# Antibody substitutions against Tolumonas SufE

The target was Fe-S metabolism associated SufE from Tolumonas: MTELFDFTVHFPVGAGTALDENHVRQLLADANSWEERYRQLLLLAKQVPSVPQLWRHPDHEVGGCESRVWLLLCRDDAGKYHFAVDSESRIVKALLITILAAANHQTADKIHRIQVASYLAELGFAQHITLSRTNGLQAVWKKMSDFCASFA

Starting Fv, with heavy (HC) and light (LC) chains each numbered sequentially: VH: QVQLVESGPALVKPTQTLTLTCSFSGFSLYTVGIGISWIRQPPGKALEWLALILPNDKKFYSSSLKTRLTISKDTSKSQVVLTMTNMDPVDTATYYCARLSFWLSPRSPGFDLWGRGTLVTVSS VL: QPVLTQPPSASGTPGQRVTISCSGSSSYIGSRVISWYQQVPGTAPKLLIYGDNKRRSGVPDRFSGSKSATSASLAISGLQSEDEADYYCAAFDGSLNLDTVFGGGTKLTVL

All structures and binding outcomes described here are computational predictions, not experimental measurements.

## Design 1: HC p.Ser101Ala, p.Ser105Asn; LC p.Leu98Phe

In CDR-H3, HC Ser101 had no stable partner and HC Ser105 grazed target Asp6. LC Leu98 in CDR-L3 rested against target Glu3 and Leu4. The design ranked higher than the start and became the reference. HC Asn105 packed against target Asp6, although LC Phe98 made no lasting contact and LC Tyr50 lost its hydrogen bond to target Asp77. No substitution could be credited individually.

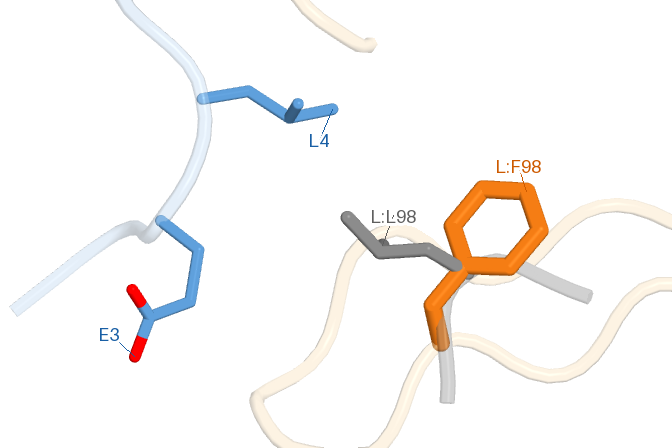
LC p.Leu98Phe is shown with target Glu3 and Leu4 (old side chain gray, new orange, target blue). These views use one predicted model apiece and draw its polar contacts as dashes; some don't hold up in repeat predictions, and the text doesn't count them.

## Design 2: HC p.Asn56Leu, p.Asn105Asp; LC p.Tyr50Glu, p.Gly94Pro

HC Asn56 in CDR-H2 hydrogen-bonded to the backbone of target Leu54, and HC Asn105 met target Asp6. LC Tyr50 (framework) and Gly94 (CDR-L3) brushed target Asp77 and Leu4, respectively. The calculation strongly disfavored the combination. No reliable complex emerged, perhaps because two new carboxylates faced target aspartates.

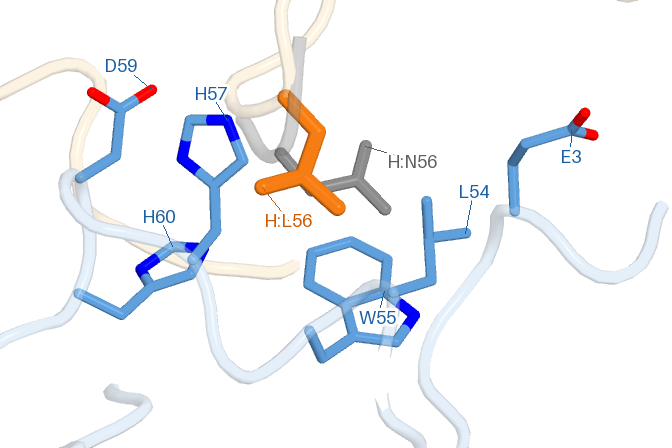
HC p.Asn56Leu is shown with target Leu54, Trp55 and His57.

## Design 3: LC p.Gly94Tyr

Tyrosine replaced the CDR-L3 glycine that skimmed target Leu4. The design was predicted to bind much worse. The ring added no real packing, LC Phe92 left target Leu4, and HC Leu104 lost its backbone hydrogen bond with target Phe7. The added bulk may have displaced neighboring loops in this sequence context.

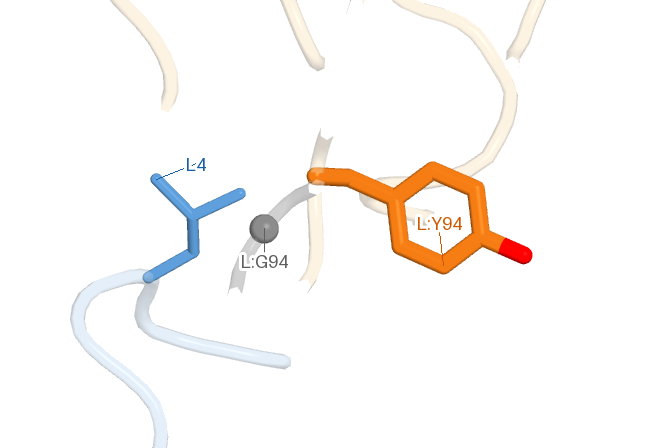
LC p.Gly94Tyr appears with target Leu4.

## Design 4: HC p.Thr31Val, p.Phe60Leu, p.Pro106Lys; LC p.Gly94Ser

HC Thr31 in CDR-H1 hydrogen-bonded to the backbone of target Leu73. HC Phe60 (CDR-H2) contacted target Glu3, HC Pro106 (CDR-H3) lay against target Leu4 and Asp6, and LC Gly94 grazed that leucine. This set ranked far lower, without a dependable pose. Valine lacks threonine's hydroxyl, but that was only one possible cause.

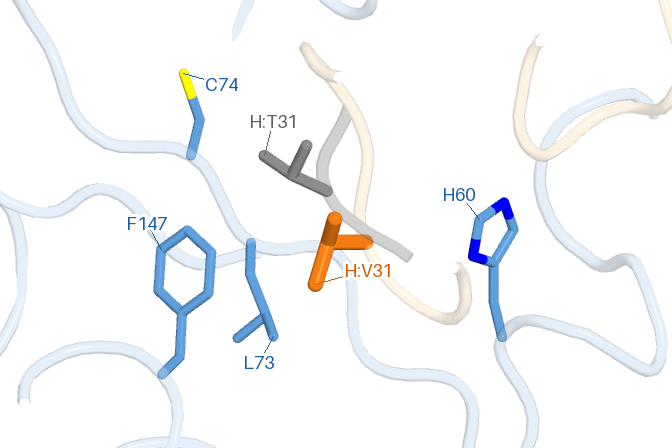
HC p.Thr31Val is drawn with target Leu73 and Phe147.

## Design 5: HC p.Tyr30Thr, p.Asp57Gly, p.Phe102Ile

HC Tyr30 in CDR-H1 packed against target Asp59 and hydrogen-bonded through its backbone to target His60. HC Asp57 (CDR-H2) just reached target His57, while HC Phe102 (CDR-H3) met target Leu4. The design underperformed badly in silico and could not be placed confidently. Removing two aromatic rings plausibly cost packing.

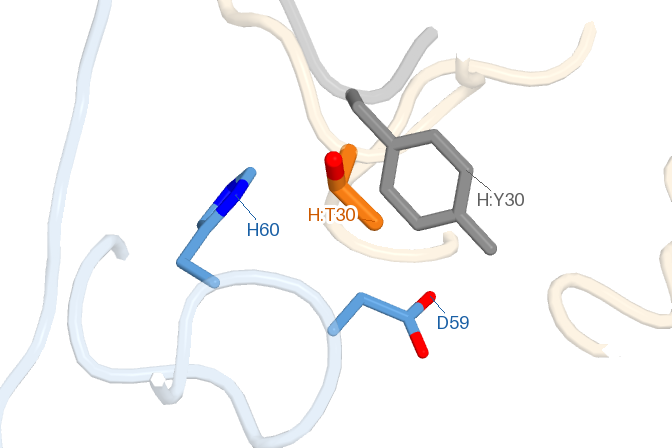
HC p.Tyr30Thr appears with target Asp59 and His60.

## Design 6: HC p.Pro55Glu

Glutamate replaced the CDR-H2 proline resting on target Trp55. The substitution was predicted to be damaging. HC Glu55 hydrogen-bonded to target His60, but HC Tyr30 lost its bond to that histidine, and framework HC Lys73 and Thr75 lost their polar links to target Asp59. One new bond apparently could not repay these losses and the ring packing.

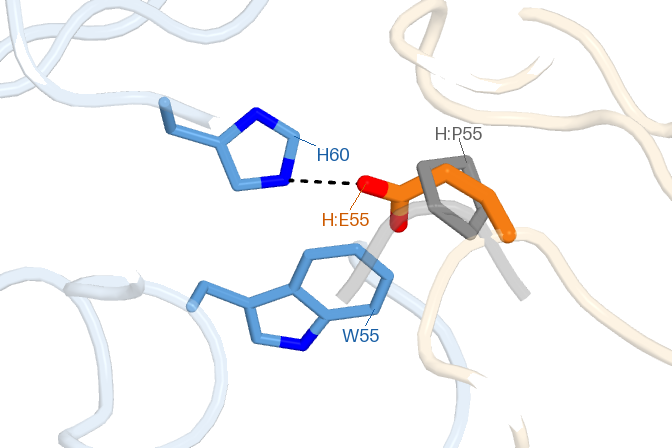
HC p.Pro55Glu is shown with target Trp55 and His60.

## Design 7: HC p.Ile34Leu, p.Ala101Ser, p.Asn105Ser, p.Ser108Gly

Of these residues, the first in CDR-H1 and the rest in CDR-H3, only HC Asn105 consistently touched the target, at Asp6. The design ranked much lower, and its placement was uncertain. The contacts did not explain so large a drop.

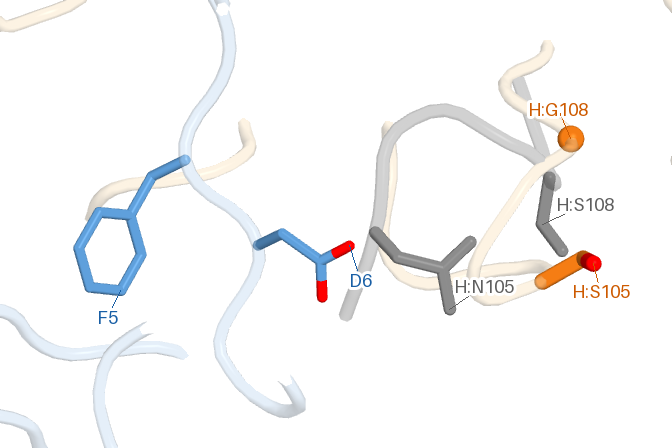
HC p.Asn105Ser and p.Ser108Gly are laid onto the reference's pose with target Phe5 and Asp6.

## Design 8: HC p.Thr31Ser

This substitution removed a methyl group from the threonine that bonded to the backbone of target Leu73 and leaned on target Phe147. It was strongly disfavored by the calculation. Serine kept both contacts and added packing with target Leu73 and Cys74, yet HC Pro55 left target Trp55 and HC Thr75 lost its bond to target Asp59. The branched side chain may have helped position the loop, since local contacts alone did not explain the penalty.

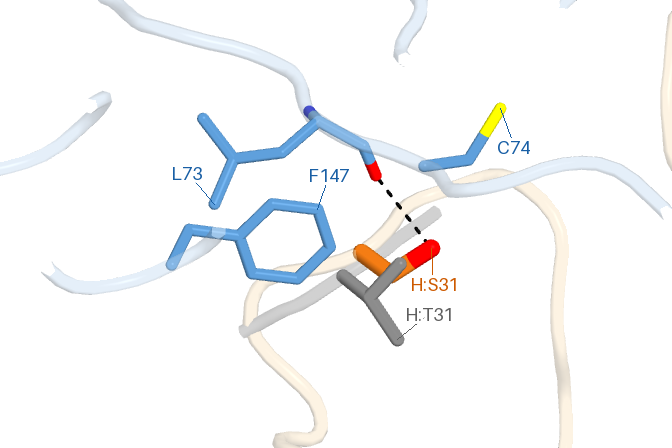
HC p.Thr31Ser appears with target Leu73, Cys74 and Phe147.

## Design 9: HC p.Pro106Arg

Arginine replaced the CDR-H3 proline lying against target Leu4 and Asp6. Predicted binding was far worse. Despite the nearby acid, arginine found no stable partner, and LC Phe92 lost target Leu4. Proline's compact, rigid ring probably mattered more than complementary charge.

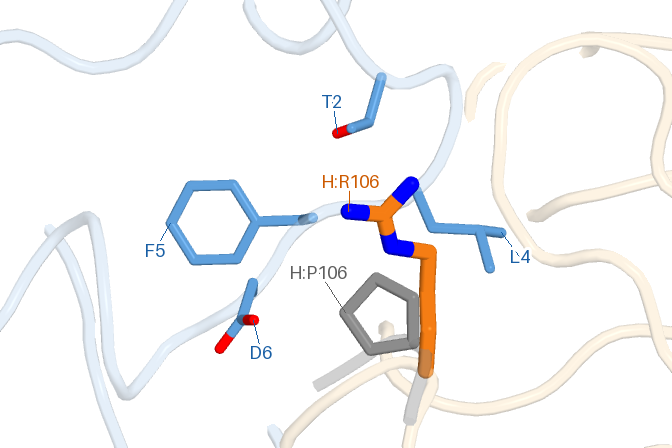
HC p.Pro106Arg is drawn with target Leu4, Phe5 and Asp6.

## Design 10: HC p.Tyr30Arg, p.Thr31Ser, p.Phe60Leu, p.Pro106Ser

HC Tyr30 and Thr31 together engaged target Asp59, His60, Leu73 and Phe147, while HC Phe60 and Pro106 covered target Glu3, Leu4 and Asp6. The design ranked far below the reference and gave no trustworthy complex. HC p.Thr31Ser, already costly alone, may have contributed.

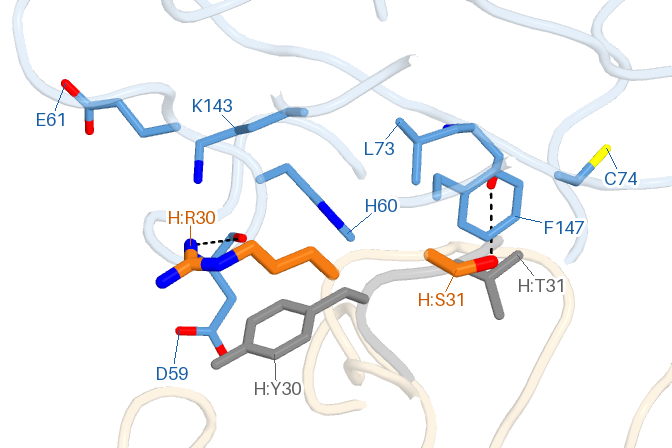
HC p.Tyr30Arg and p.Thr31Ser appear with target Asp59, His60, Leu73 and Phe147.

## Design 11: HC p.Tyr30Asp

Aspartate replaced the CDR-H1 tyrosine that contacted target Asp59 and His60. This was predicted to be severely damaging, and the binding mode was unresolved. Lost ring packing and repulsion from target Asp59 were both plausible reasons.

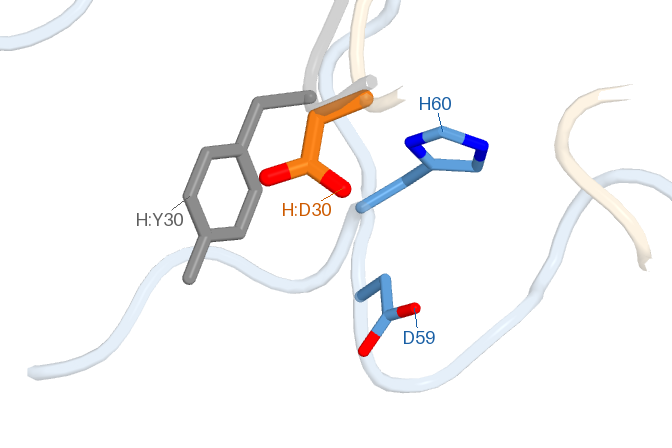
HC p.Tyr30Asp is shown with target Asp59 and His60.

## Design 12: HC p.Asn105Ser, p.Ser108Gln, p.Pro109Ala; LC p.Gly94Tyr

In CDR-H3, HC Asn105 packed against target Asp6, while HC Ser108 and Pro109 had no regular partners. LC Gly94 brushed target Leu4. The design outperformed the reference in silico and replaced it. HC Ser105 hydrogen-bonded to target Asp6, a natural pairing of hydroxyl and carboxylate, while the other new residues made little or no contact. LC p.Gly94Tyr had been strongly disfavored alone, so its effect seemingly depended on CDR-H3. The gain belonged to the set.

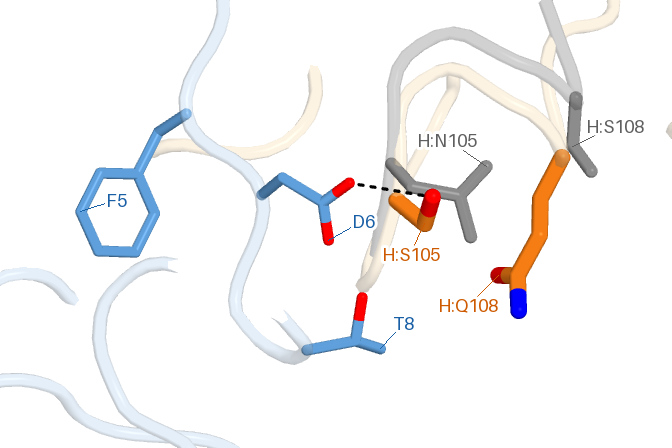
HC p.Asn105Ser and p.Ser108Gln appear with target Phe5, Asp6 and Thr8.

## Design 13: HC p.Tyr30Phe, p.Thr31Gly, p.Trp103Leu; LC p.Tyr94Ser

HC Tyr30 and Thr31 still met target Asp59, His60, Leu73 and Phe147. HC Trp103 in CDR-H3 spanned target Cys74, Asp76 and Asp77, and LC Tyr94 skimmed target Leu4. The calculation heavily disfavored this design and found no convincing pose. All four side chains shrank, possibly leaving too little packing surface.

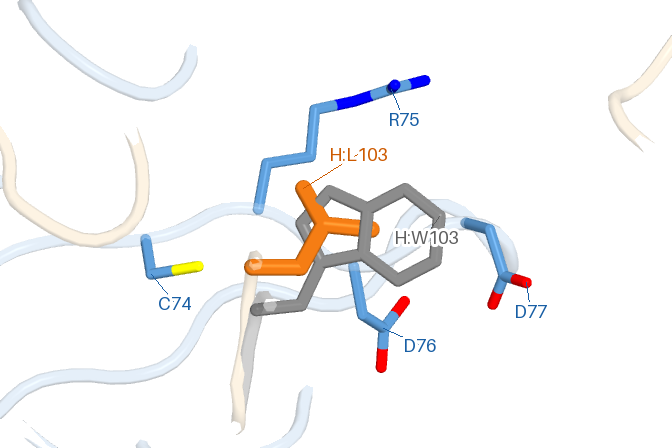
HC p.Trp103Leu is drawn with target Cys74, Arg75, Asp76 and Asp77.

## Design 14: LC p.Phe92Ile

Isoleucine replaced the CDR-L3 phenylalanine that pressed against target Leu4. The design ranked lower. Neither LC Ile92 nor HC Phe102 held that leucine, and a new salt bridge from HC Lys58 to target Glu3 did not compensate. The ring's reach probably helped enclose target Leu4.

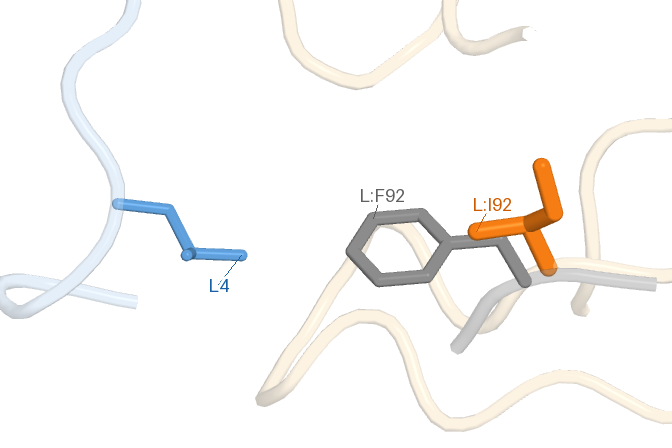
LC p.Phe92Ile appears with target Leu4.

## Design 15: HC p.Leu104Lys, p.Ser105Asn; LC p.Arg56His, p.Phe92Met

HC Leu104 in CDR-H3 shared a backbone hydrogen bond with target Phe7 and touched target Asp76 and His82. HC Ser105 bonded to target Asp6, LC Arg56 (CDR-L2) formed a salt bridge with target Asp77, and LC Phe92 met target Leu4. The design was predicted to bind far worse. Its orientation was uncertain, perhaps because several anchors changed together.

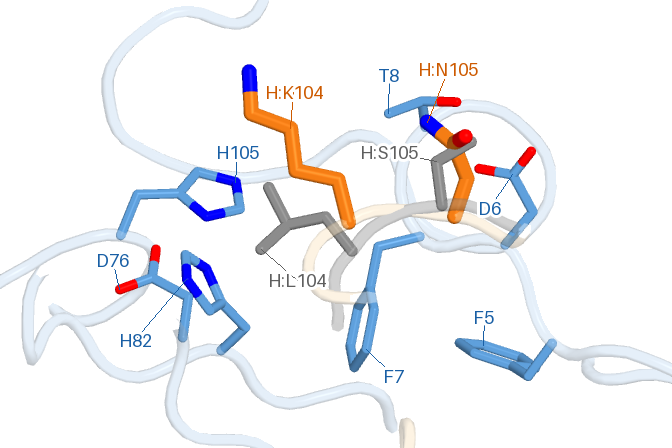
HC p.Leu104Lys and p.Ser105Asn are laid onto the reference's pose with target Asp6, Phe7, Asp76 and His82.

## Design 16: LC p.Asp52Asn

A neutral amide replaced a CDR-L2 carboxylate that had no persistent target contact. The substitution was predicted to be advantageous and entered the reference. Asparagine made no steady contact either, so contacts did not explain the gain. Weaker long-range repulsion from the acidic site was one possibility.

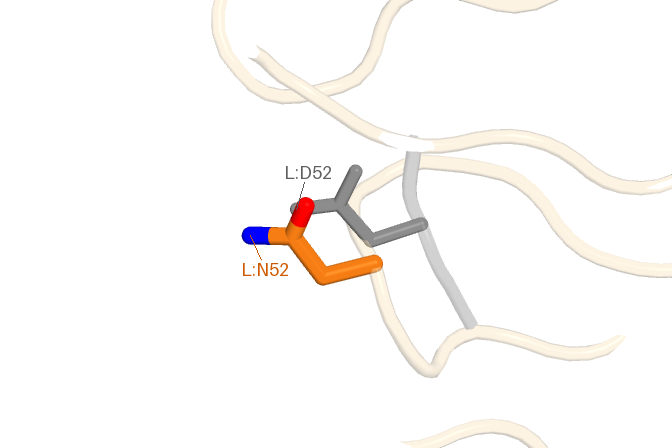
LC p.Asp52Asn is shown, with no target residue close enough to draw.

## Design 17: HC p.Val32Lys, p.Leu104Phe, p.Asp112Pro

HC Val32 in CDR-H1 nestled among target Phe5, Phe7, Trp55 and Leu72, pairing backbones with target Leu73. In CDR-H3, HC Leu104 engaged target Phe7 and His82, and HC Asp112 sat near the like-charged target Asp77. The design greatly underperformed in silico, with no reliable placement. Putting lysine into a hydrophobic pocket was a likely cause, though it was not tested alone.

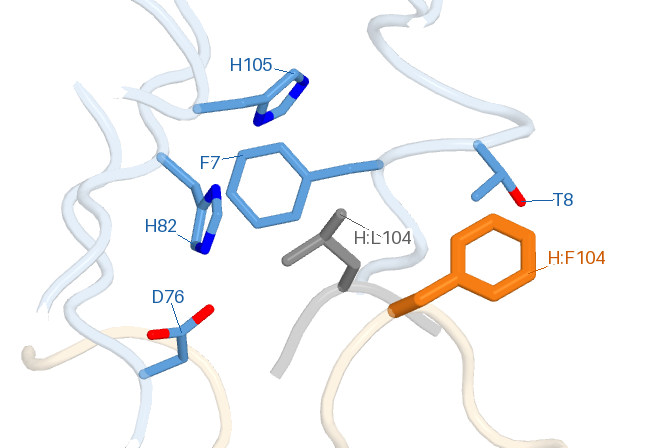
HC p.Leu104Phe is laid onto the reference's pose with target Phe7, Asp76 and His82.

## The final design and what the predictions favored

Design 16 was the best overall and ranked far higher than the start. It carried HC p.Ser101Ala, p.Ser108Gln and p.Pro109Ala with LC p.Asp52Asn, p.Gly94Tyr and p.Leu98Phe. HC position 105 had returned to serine.

Final sequence: VH: QVQLVESGPALVKPTQTLTLTCSFSGFSLYTVGIGISWIRQPPGKALEWLALILPNDKKFYSSSLKTRLTISKDTSKSQVVLTMTNMDPVDTATYYCARLAFWLSPRQAGFDLWGRGTLVTVSS VL: QPVLTQPPSASGTPGQRVTISCSGSSSYIGSRVISWYQQVPGTAPKLLIYGNNKRRSGVPDRFSGSKSATSASLAISGLQSEDEADYYCAAFDYSLNFDTVFGGGTKLTVL

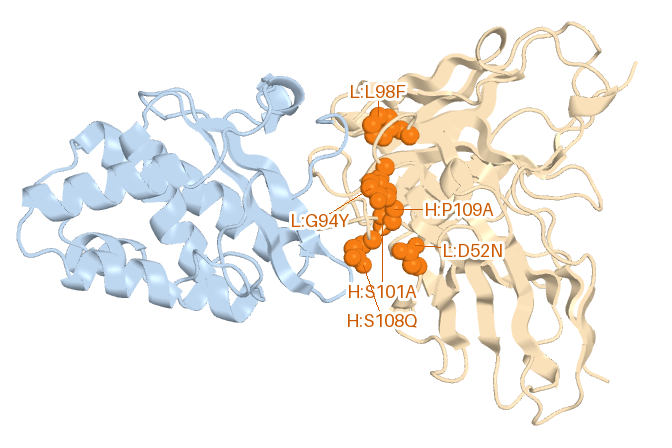
The final complex is shown with the target pale blue, the binder pale orange and side chains differing from the start as orange spheres.

The predictions favored preserving two hydrophobic clusters. HC Val32 filled the pocket formed by target Phe5, Phe7, Trp55 and Leu72, supported by branched HC Thr31 against target Phe147 and rigid HC Pro55 against target Trp55. Target Leu4 was surrounded by HC Leu54, Phe102 and Pro106 and LC Phe92 and Phe98.

Around these, the confidently modelled interface kept the broad ring of HC Trp103, backbone hydrogen bonds from HC Val32 and Leu104, the HC Ser105 hydroxyl at target Asp6, and positive LC Arg56 at target Asp77. None of these binder positions was tested alone.

The calculations favored changes mostly at the margins, including removal of a negative charge. They disfavored charged replacements for HC Pro55 or Pro106, trimming HC Thr31 or LC Phe92, introducing LC Tyr94 by itself, and placing aspartate at HC position 30, even though that tyrosine was not among the final contacts.